# A nanobody against a HicB family antitoxin

The binder covered a patch of strands and loops on the type II toxin-antitoxin system HicB family antitoxin from Roseiconus nitratireducens. This surface combined hydrophobic side chains with several acidic ones.

Target sequence: MRRHVFQALLTPDEECGGYTICALHYPGVVSEGETLEEAKEGISEAFLAMLESRVAHGESMMYSDLPVVEQEENSRVIRIVVDG

Starting nanobody (VHH): QVQLVETGGGLVQAGGSLRLSCAASGNIVYALTMGWYRQAPGKQRELVAAIKIAGSTKYADSVQGRFTISRDNAKNAVYLQMNSLTPEDTAVYFCNALVLPSVRYPIPEKYWGQGTQVTVSS

Predicted structure:
Amino acid sequence: MRRHVFQALLTPDEECGGYTICALHYPGVVSEGETLEEAKEGISEAFLAMLESRVAHGESMMYSDLPVVEQEENSRVIRIVVDG
Amino acid sequence: QVQLVETGGGLVQAGGSLRLSCAASGNIVYALTMGWYRQAPGKQRELVAAIKIAGSTKYADSVQGRFTISRDNAKNAVYLQMNSLTPEDTAVYFCNALVLPSVRYPIPEKYWGQGTQVTVSS
């Protein structure tokens, strides 16, 4: 049981509604949801599944320098905390 | 630099089918939402179908049940299967994608294909 923290890009979807969310440093760790909380829960589950399979590893070093798009309807980088 | 390349347009008889394909190439970390739009002469460009990265879809009412959007995330490709075509489906069809080109500067950018003509004859 460990706590994991990773960066994800959260993107509101103007065409389909809801959100798309994707991990910046763990290729293929992605999800979506109708609400922000659903998207966060989904990517947390995807991250834990990736750890089980050990298919992907991300970059760990550059989070402090990432630009952030600051609006609800625009993409932004957020931190995801997962207890696994 | 990202480019979208469309294939599969053409002339088809009413009631027929076509399959459009579009692949994104270049510097791509993720292709986020991908989709198809169309524009008939004298009309505004309209959404036909869109698909999110995990597979959720949306369709225009006029194509629901006849068209199916799908994607192949490994190829950064999106497809539109168009069945039961009518002359009202005649238009230039454009592929579109919201793309994340870099993790260091994670700002998604929207790209458009050049368009492919679909013509449905009576």
């Amino acid at each position: 049981m460990r706590r994991h923290v990773f960066q994800a890009l959260l993107t509101p979807d103007e065409e389909c509604g809801g959100y798309t969310i994707c991990a910046l440093h763990y290729p293929g760790v992605v999800s979506e949801g109708e609400t922000l909380e659903e998207a966060k829960e989904g990517i947390s589950e995807a991250f834990l599944a990736m750890l089980e399979s050990r298919v992907a590893h991300g970059e760990s070093m550059m989070y402090s320098d990432l630009p952030v798009v600051e609006q609800e309807e625009n993409s932004r980088v957020i931190r995801i905390v997962v207890d696994g | 630099q990202v480019q979208l390349v469309e294939t599969g347009g053409g002339l088809v008889q009413a009631g027929g089918s076509l399959r459009l394909s579009c692949a994104a190439s270049g510097n791509i970390v993720y292709a986020l939402t991908m989709g198809w739009y169309r524009q008939a002469p004298g009309k505004q460009r309209e959404l036909v179908a869109a698909i999110k990265i995990a597979g959720s879809t949306k369709y225009a009412d006029s194509v629901q049940g006849r068209f199916t959007i799908s994607r192949d995330n490994a190829k950064n490709a999106v497809y539109l299967q168009m069945n039961s075509l009518t002359p009202e489906d005649t238009a230039v069809y454009f592929c579109n994608a919201l793309v994340l080109p870099s993790v260091r500067y994670p700002i998604p950018e929207k790209y458009w294909g050049q368009g492919t003509q679909v013509t449905v004859s009576s």

Every structure and effect described here was computed, and none was confirmed by experiment. Numbering is sequential along each chain and follows no antibody scheme. Each variant carried swaps in the binder and was compared with the template, the best design up to that point.

## 1. Ala50→Asn, Lys52→Tyr, Val103→Tyr

These swaps were predicted to be severely damaging. In CDR2, Ala50 had grazed the target, while Lys52 lay against target Asp13, Cys16 and Glu32. Val103 in CDR3 had rested on target Leu24 and His25. The larger replacements may have crowded these sites, but no reliable pose emerged.

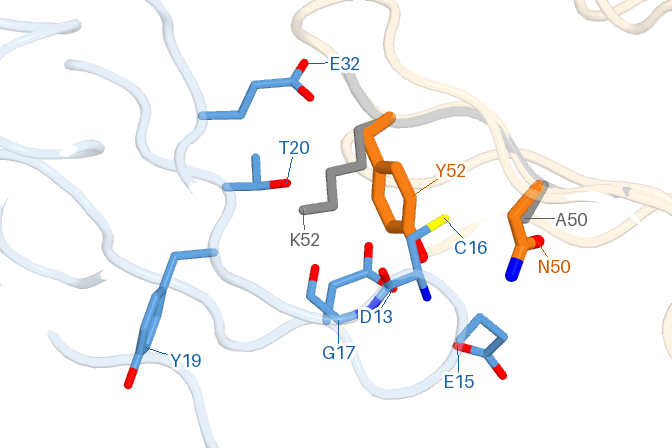
Lys52→Tyr and Ala50→Asn overlaid on the template's pose near target Asp13, Glu15, Cys16 and Glu32, with old side chains gray, new ones orange and target residues blue. Throughout, dashed lines are the polar contacts of just the one model drawn; the text counts only contacts that most of the models share.

## 2. Ala50→Gly, Lys52→Glu, Ser56→Thr

This CDR2 variant ranked far worse and could not be placed confidently. Ser56 had hydrogen-bonded to target Glu32. Putting glutamate where Lys52 had met the target's acidic Asp13 and Glu32 plausibly introduced repulsion.

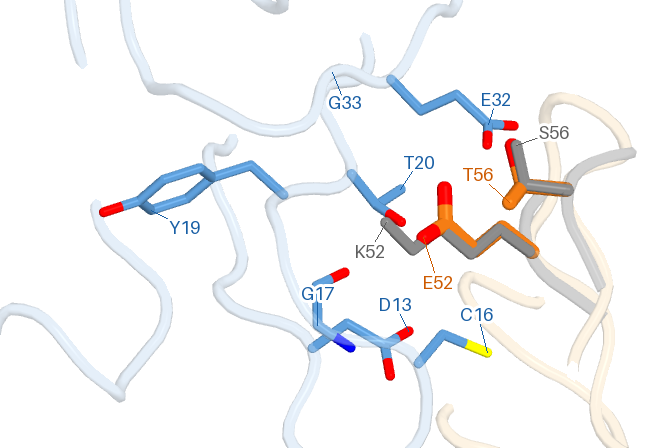
Lys52→Glu and Ser56→Thr overlaid on the template's pose beside target Asp13 and Glu32.

## 3. Lys58→Ile, Val103→Pro, Glu109→Pro

Computed binding went down, and the pose was uncertain. Lys58 in CDR2 had hydrogen-bonded to the backbone of target Glu15, which isoleucine's side chain cannot do. Proline restricts the backbone, so replacing Val103 and the non-contacting Glu109 may also have distorted CDR3.

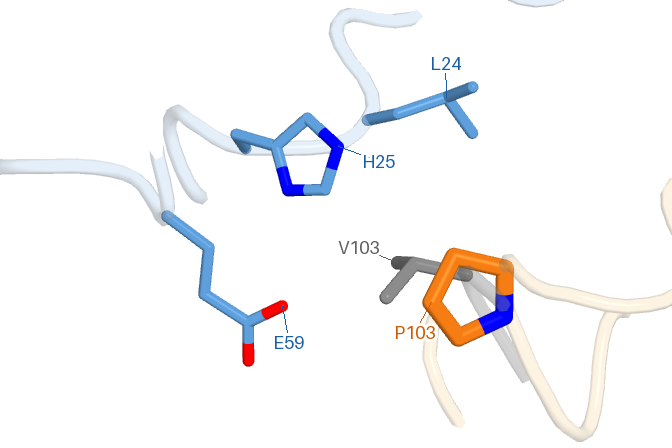
Val103→Pro overlaid on the template's pose near target Leu24 and His25.

## 4. Lys58→Tyr, Pro108→Tyr

The modelled interaction got weaker. Tyr58 still touched target Cys16 but lacked the hydrogen bond to Glu15. In CDR3, Pro108 had sat against target Leu9 and Ser75, whereas Tyr108 met Thr11. Binder Thr33 and Lys52 also lost packing, and a new contact between binder Ile53 and target Cys22 apparently did not compensate.

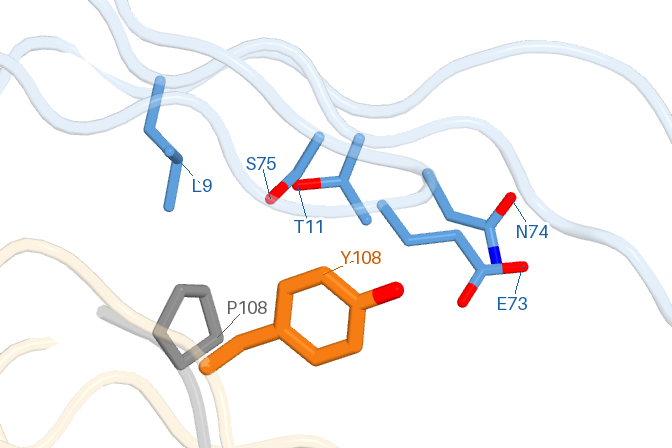
Pro108→Tyr near target Leu9, Thr11 and Ser75.

## 5. Tyr30→Phe, Pro106→Phe

The pair ranked worse, with no dependable pose. Tyr30 in CDR1 had lain against target Cys22, Ala23 and Val30 and hydrogen-bonded to the Ala23 backbone. Pro106 in CDR3 had fitted against target Leu24 and Val77. Losing either the tyrosine hydroxyl or proline's rigidity could have been responsible.

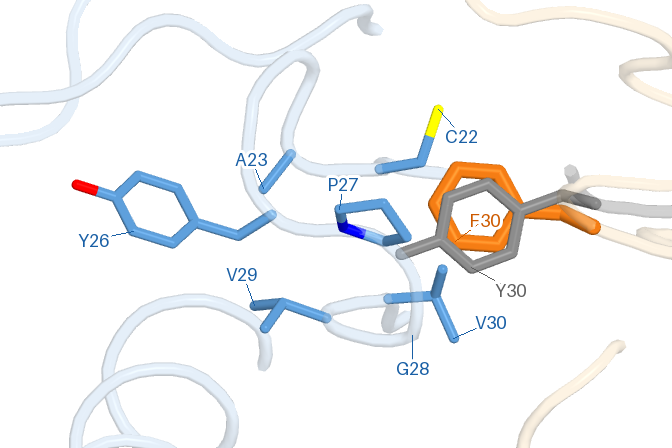
Tyr30→Phe beside target Cys22, Ala23 and Val30.

## 6. Tyr105→Phe, Pro108→Tyr

These CDR3 swaps were predicted to be damaging. Position 105 made no lasting contact either way. Tyr108 again left target Leu9, this time for Thr11 and Arg76, suggesting that the large ring fitted the proline's site poorly.

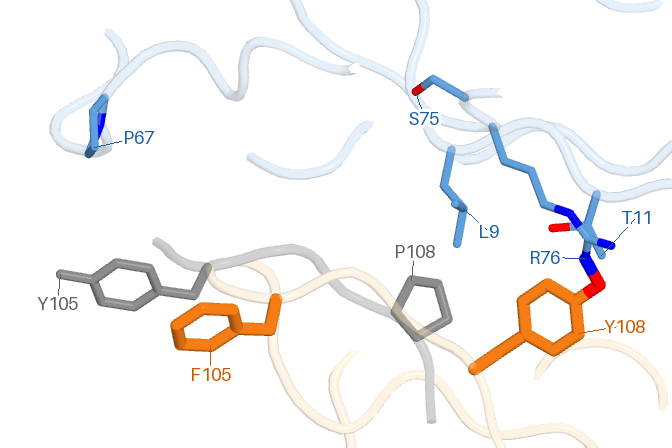
Pro108→Tyr and Tyr105→Phe, with target Leu9, Thr11 and Arg76.

## 7. Ile51→Phe, Arg104→Pro

Computed binding fell sharply, and no trustworthy pose remained. Ile51 in CDR2 had only brushed target Cys16, and Arg104 in CDR3 had only brushed target Leu66. Such light contacts do not explain the loss, although altered loop shapes might.

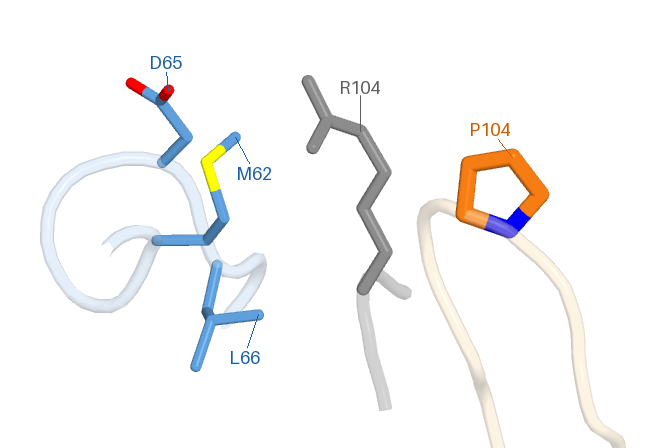
Arg104→Pro overlaid on the template's pose near target Asp65 and Leu66.

## 8. Leu32→Asp, Pro106→Arg

The variant ranked much worse, and its placement was unresolved. Leu32 in CDR1 had packed against target Thr11, and Pro106 against Leu24 and Val77. Both swaps put charge into packing sites, where shedding water would probably be costly.

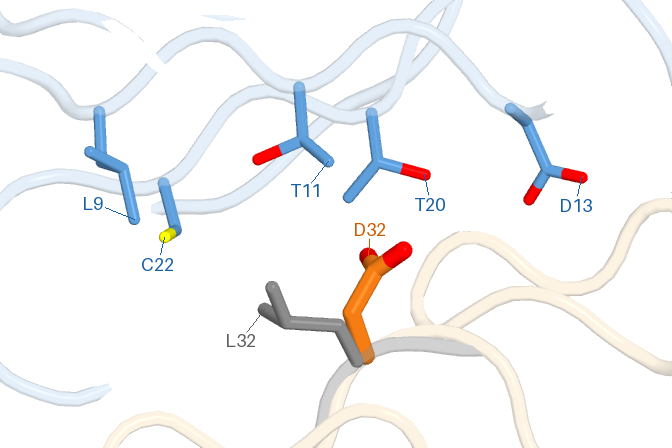
Leu32→Asp overlaid on the template's pose near target Thr11, Asp13 and Thr20.

## 9. Thr33→Ser, Asn96→Lys

This pair was predicted to be advantageous and became the template. In CDR3, Asn96 had made no stable contact, but Lys96 formed salt bridges with target Glu14 and Glu15. That charge pairing plausibly outweighed two losses: Ser33 in CDR1 gave up threonine's hydrogen bond and packing with target Asp13, and binder Lys110 lost its bridge to Glu15.

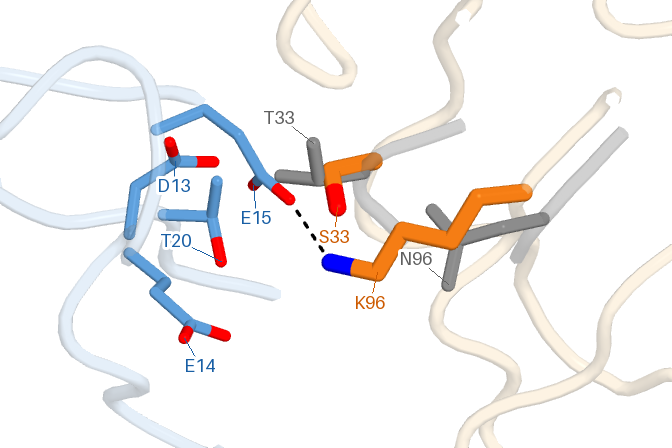
Thr33→Ser and Asn96→Lys beside target Asp13, Glu14 and Glu15.

## 10. Ile53→Gln, Ile107→Lys

The modelled interaction got much weaker, leaving the pose in doubt. Ile53 in CDR2 had nestled against target Thr20 and Val30, and Ile107 in CDR3 against target Glu72. Polar glutamine may have suited the first site poorly, and any attraction between Lys107 and Glu72 did not rescue the variant.

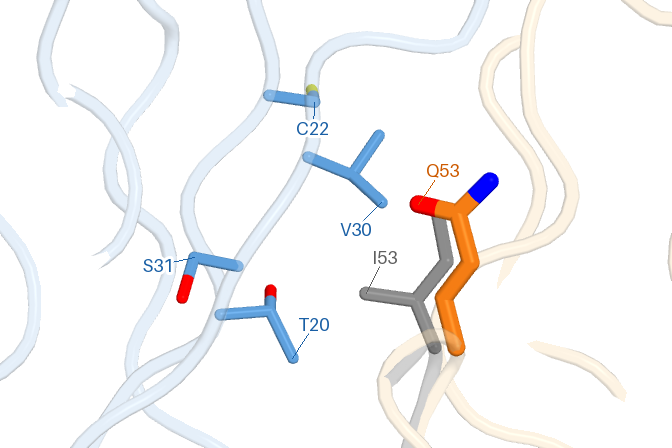
Ile53→Gln overlaid on the template's pose near target Thr20 and Val30.

## 11. Lys52→Gly, Ala54→Leu

Computed binding went up, and both CDR2 swaps were carried forward. Gly52 surrendered lysine's packing and its hydrogen bond to the backbone of target Gly17. Leu54 kept alanine's contacts with target Ser31 and Glu32 and added a backbone hydrogen bond to Glu32.

Binder Lys58 gained packing on target Glu15, while Gly55 lost its bond to Glu32 and Lys96 its bridge to Glu14. Glycine may have let the loop settle in a way that tyrosine and glutamate had not, but neither swap was tested alone.

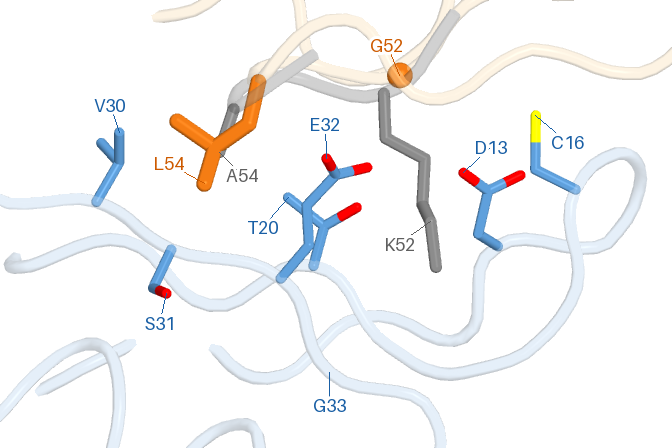
Lys52→Gly and Ala54→Leu near target Asp13, Ser31 and Glu32.

## 12. Ser33→Tyr, Pro108→Met, Lys110→Ile

This combination was predicted to be highly damaging and gave no credible pose. Isoleucine could not keep the salt bridge that Lys110 in CDR3 had by then formed with target Glu14. Pro108 had rested on target Leu9, and tyrosine may have been too bulky where Ser33 skimmed target Asp13 and Glu15.

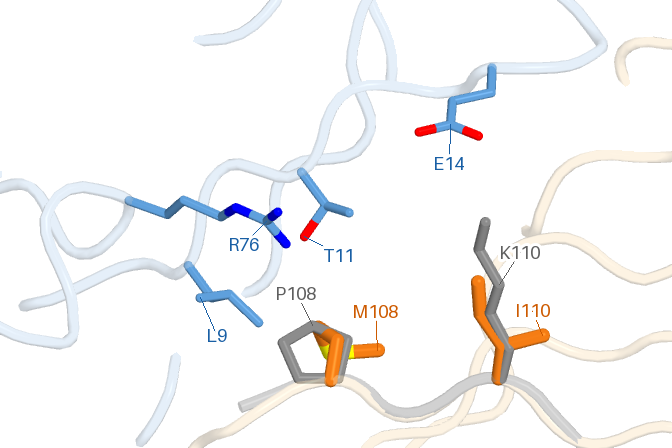
Pro108→Met and Lys110→Ile overlaid on the template's pose near target Leu9 and Glu14.

## 13. Ile53→Leu, Leu54→Gly, Pro106→Phe

The variant ranked far below the template. Leu53 preserved the packing on target Thr20 and Val30, but Gly54 lost leucine's packing and backbone bond to target Glu32. Phe106 added target Val69 to proline's partners, yet binder Val103 left Leu24 and Pro108 left Leu9. The larger ring may have displaced its CDR3 neighbours.

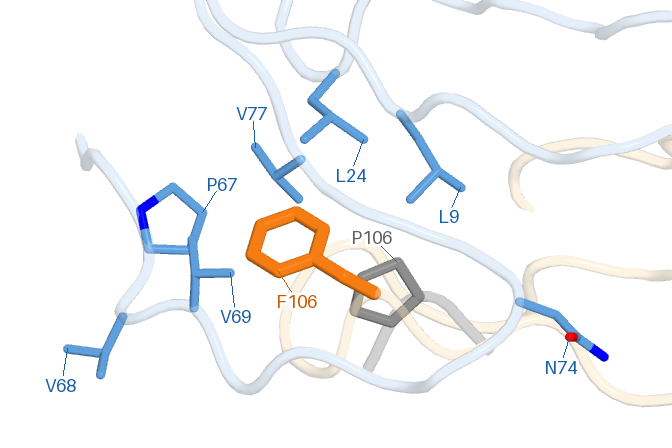
Pro106→Phe among target Leu24, Val69 and Val77.

## 14. Ser33→Lys, Ile51→Met

Computed binding dropped steeply. Lys33 formed salt bridges with target Asp13 and Glu15, which serine had scarcely reached, and binder Pro108 gained target Ser75. Met51 lost only a faint contact with target Cys16. The contacts do not account for this result, so extra salt bridges were no guarantee of improvement.

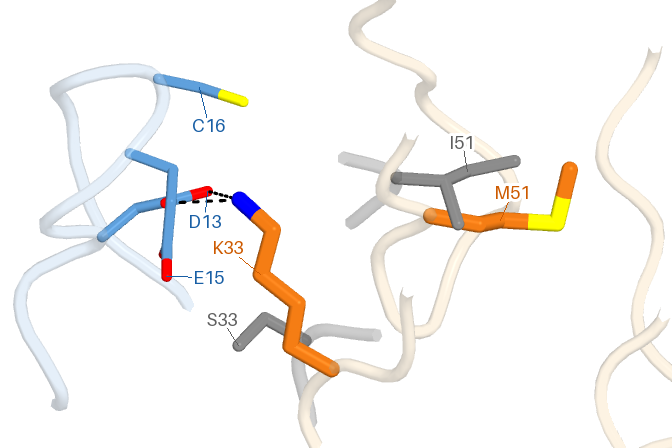
Ser33→Lys and Ile51→Met near target Asp13, Glu15 and Cys16.

## 15. Ala31→Val, Thr57→Ala

These swaps were predicted to be tolerated, ranking about level with the template, which was retained. Position 31 in CDR1 stayed out of steady contact, and position 57 in CDR2 still just grazed target Cys16. Binder Lys58 traded packing on target Glu15 for a hydrogen bond to its backbone.

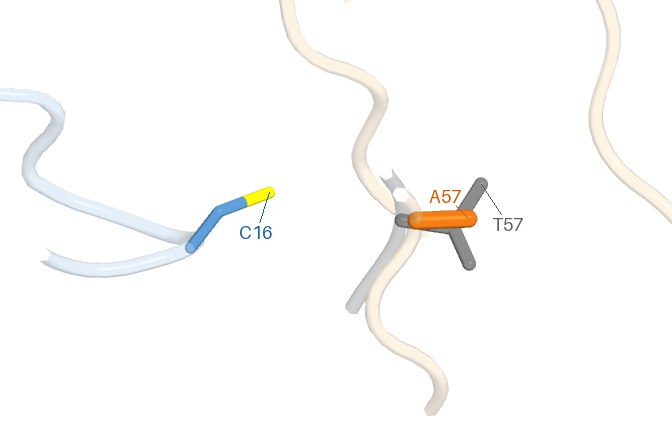
Thr57→Ala beside target Cys16.

## 16. Ala31→Val, Ser102→Asp, Tyr105→Asn

The modelled interaction got stronger, making this the new template. None of these positions touched the target consistently, before or after, but binder Tyr30 gained a hydrogen bond to the backbone of target Tyr26. The benefit was presumably indirect. Since Val31 had appeared in a neutral variant, the CDR3 swaps were the likelier source.

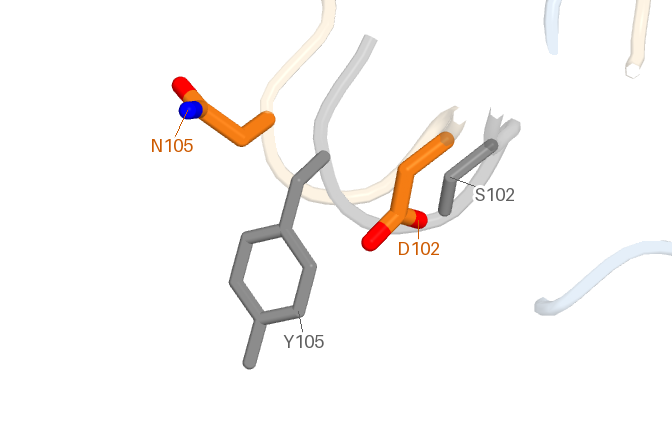
Tyr105→Asn and Ser102→Asp, with no target residue close enough to be drawn.

## 17. Ser56→Gly, Arg104→Val

This pair ranked worse. Ser56 had hydrogen-bonded to target Glu32 through both backbone and side chain, and Arg104 had made a backbone bond to target Gln71. The replacements kept only glancing contacts, and binder Lys58 lost its packing on target Glu15. The missing hydrogen bonds probably contributed.

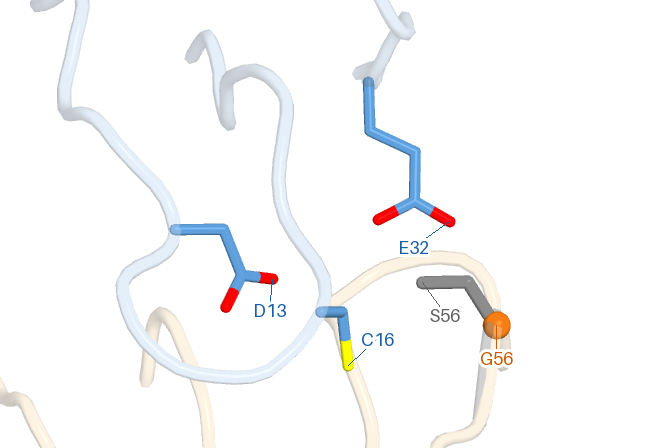
Ser56→Gly near target Cys16 and Glu32.

## 18. Pro106→Arg, Pro108→Ile

Computed binding went down substantially. Arg106 kept target Leu24 but exchanged Gln71 for Val69, while Ile108 stayed on target Leu9. Farther away, binder Leu47 and Lys58 both lost their packing on target Glu15. Removing both prolines may have reshaped CDR3 and shifted the whole binder.

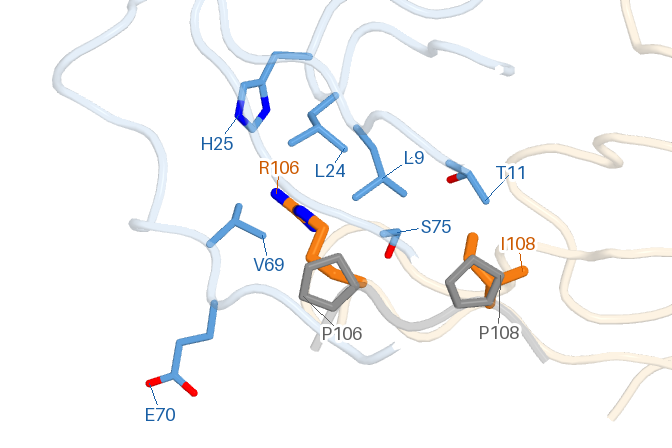
Pro106→Arg and Pro108→Ile near target Leu9, Leu24 and Val69.

## What the predictions favor

Variant 16 was the best overall, ranking far above the start with a confidently predicted interface. It carried Ala31→Val, Thr33→Ser, Lys52→Gly, Ala54→Leu, Asn96→Lys, Ser102→Asp and Tyr105→Asn.

Final sequence: QVQLVETGGGLVQAGGSLRLSCAASGNIVYVLSMGWYRQAPGKQRELVAAIGILGSTKYADSVQGRFTISRDNAKNAVYLQMNSLTPEDTAVYFCKALVLPDVRNPIPEKYWGQGTQVTVSS

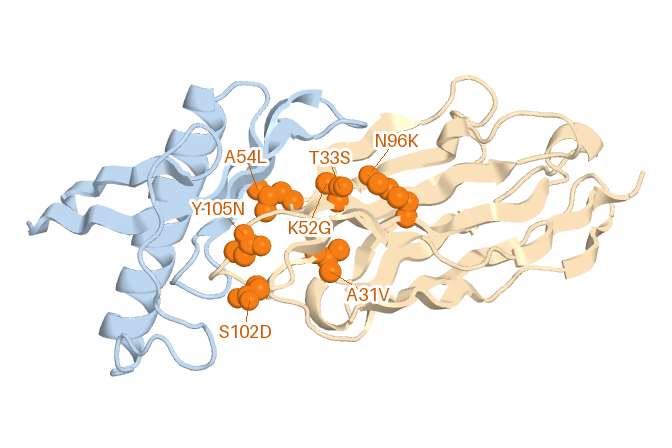
The final complex, with the target pale blue, the binder pale orange and side chains that differ from the start as orange spheres.

Because swaps came in groups, preferences at single positions remain inferences. At the target's acidic loop, the predictions favored binder lysines: Lys96 and Lys58 at Glu15, and Lys110 at Glu14. Framework Tyr37 and Leu47 also held Glu15. Target Glu32 was best served by hydrogen bonds from the CDR2 backbone and Ser56, with Leu54 packed alongside and a small residue at binder position 52.

The less polar surface suited hydrophobic partners. Binder Tyr30 covered Cys22 and Val30 while hydrogen-bonding to the target backbone, and Leu32 and Ile53 flanked Thr20. Binder Leu100 and Pro108 met Leu9, and Val103 and Pro106 met Leu24.

The predictions argued against replacing either of those prolines, putting polar or charged groups at binder positions 32 and 53, enlarging position 33, or placing an acid or aromatic ring at position 52.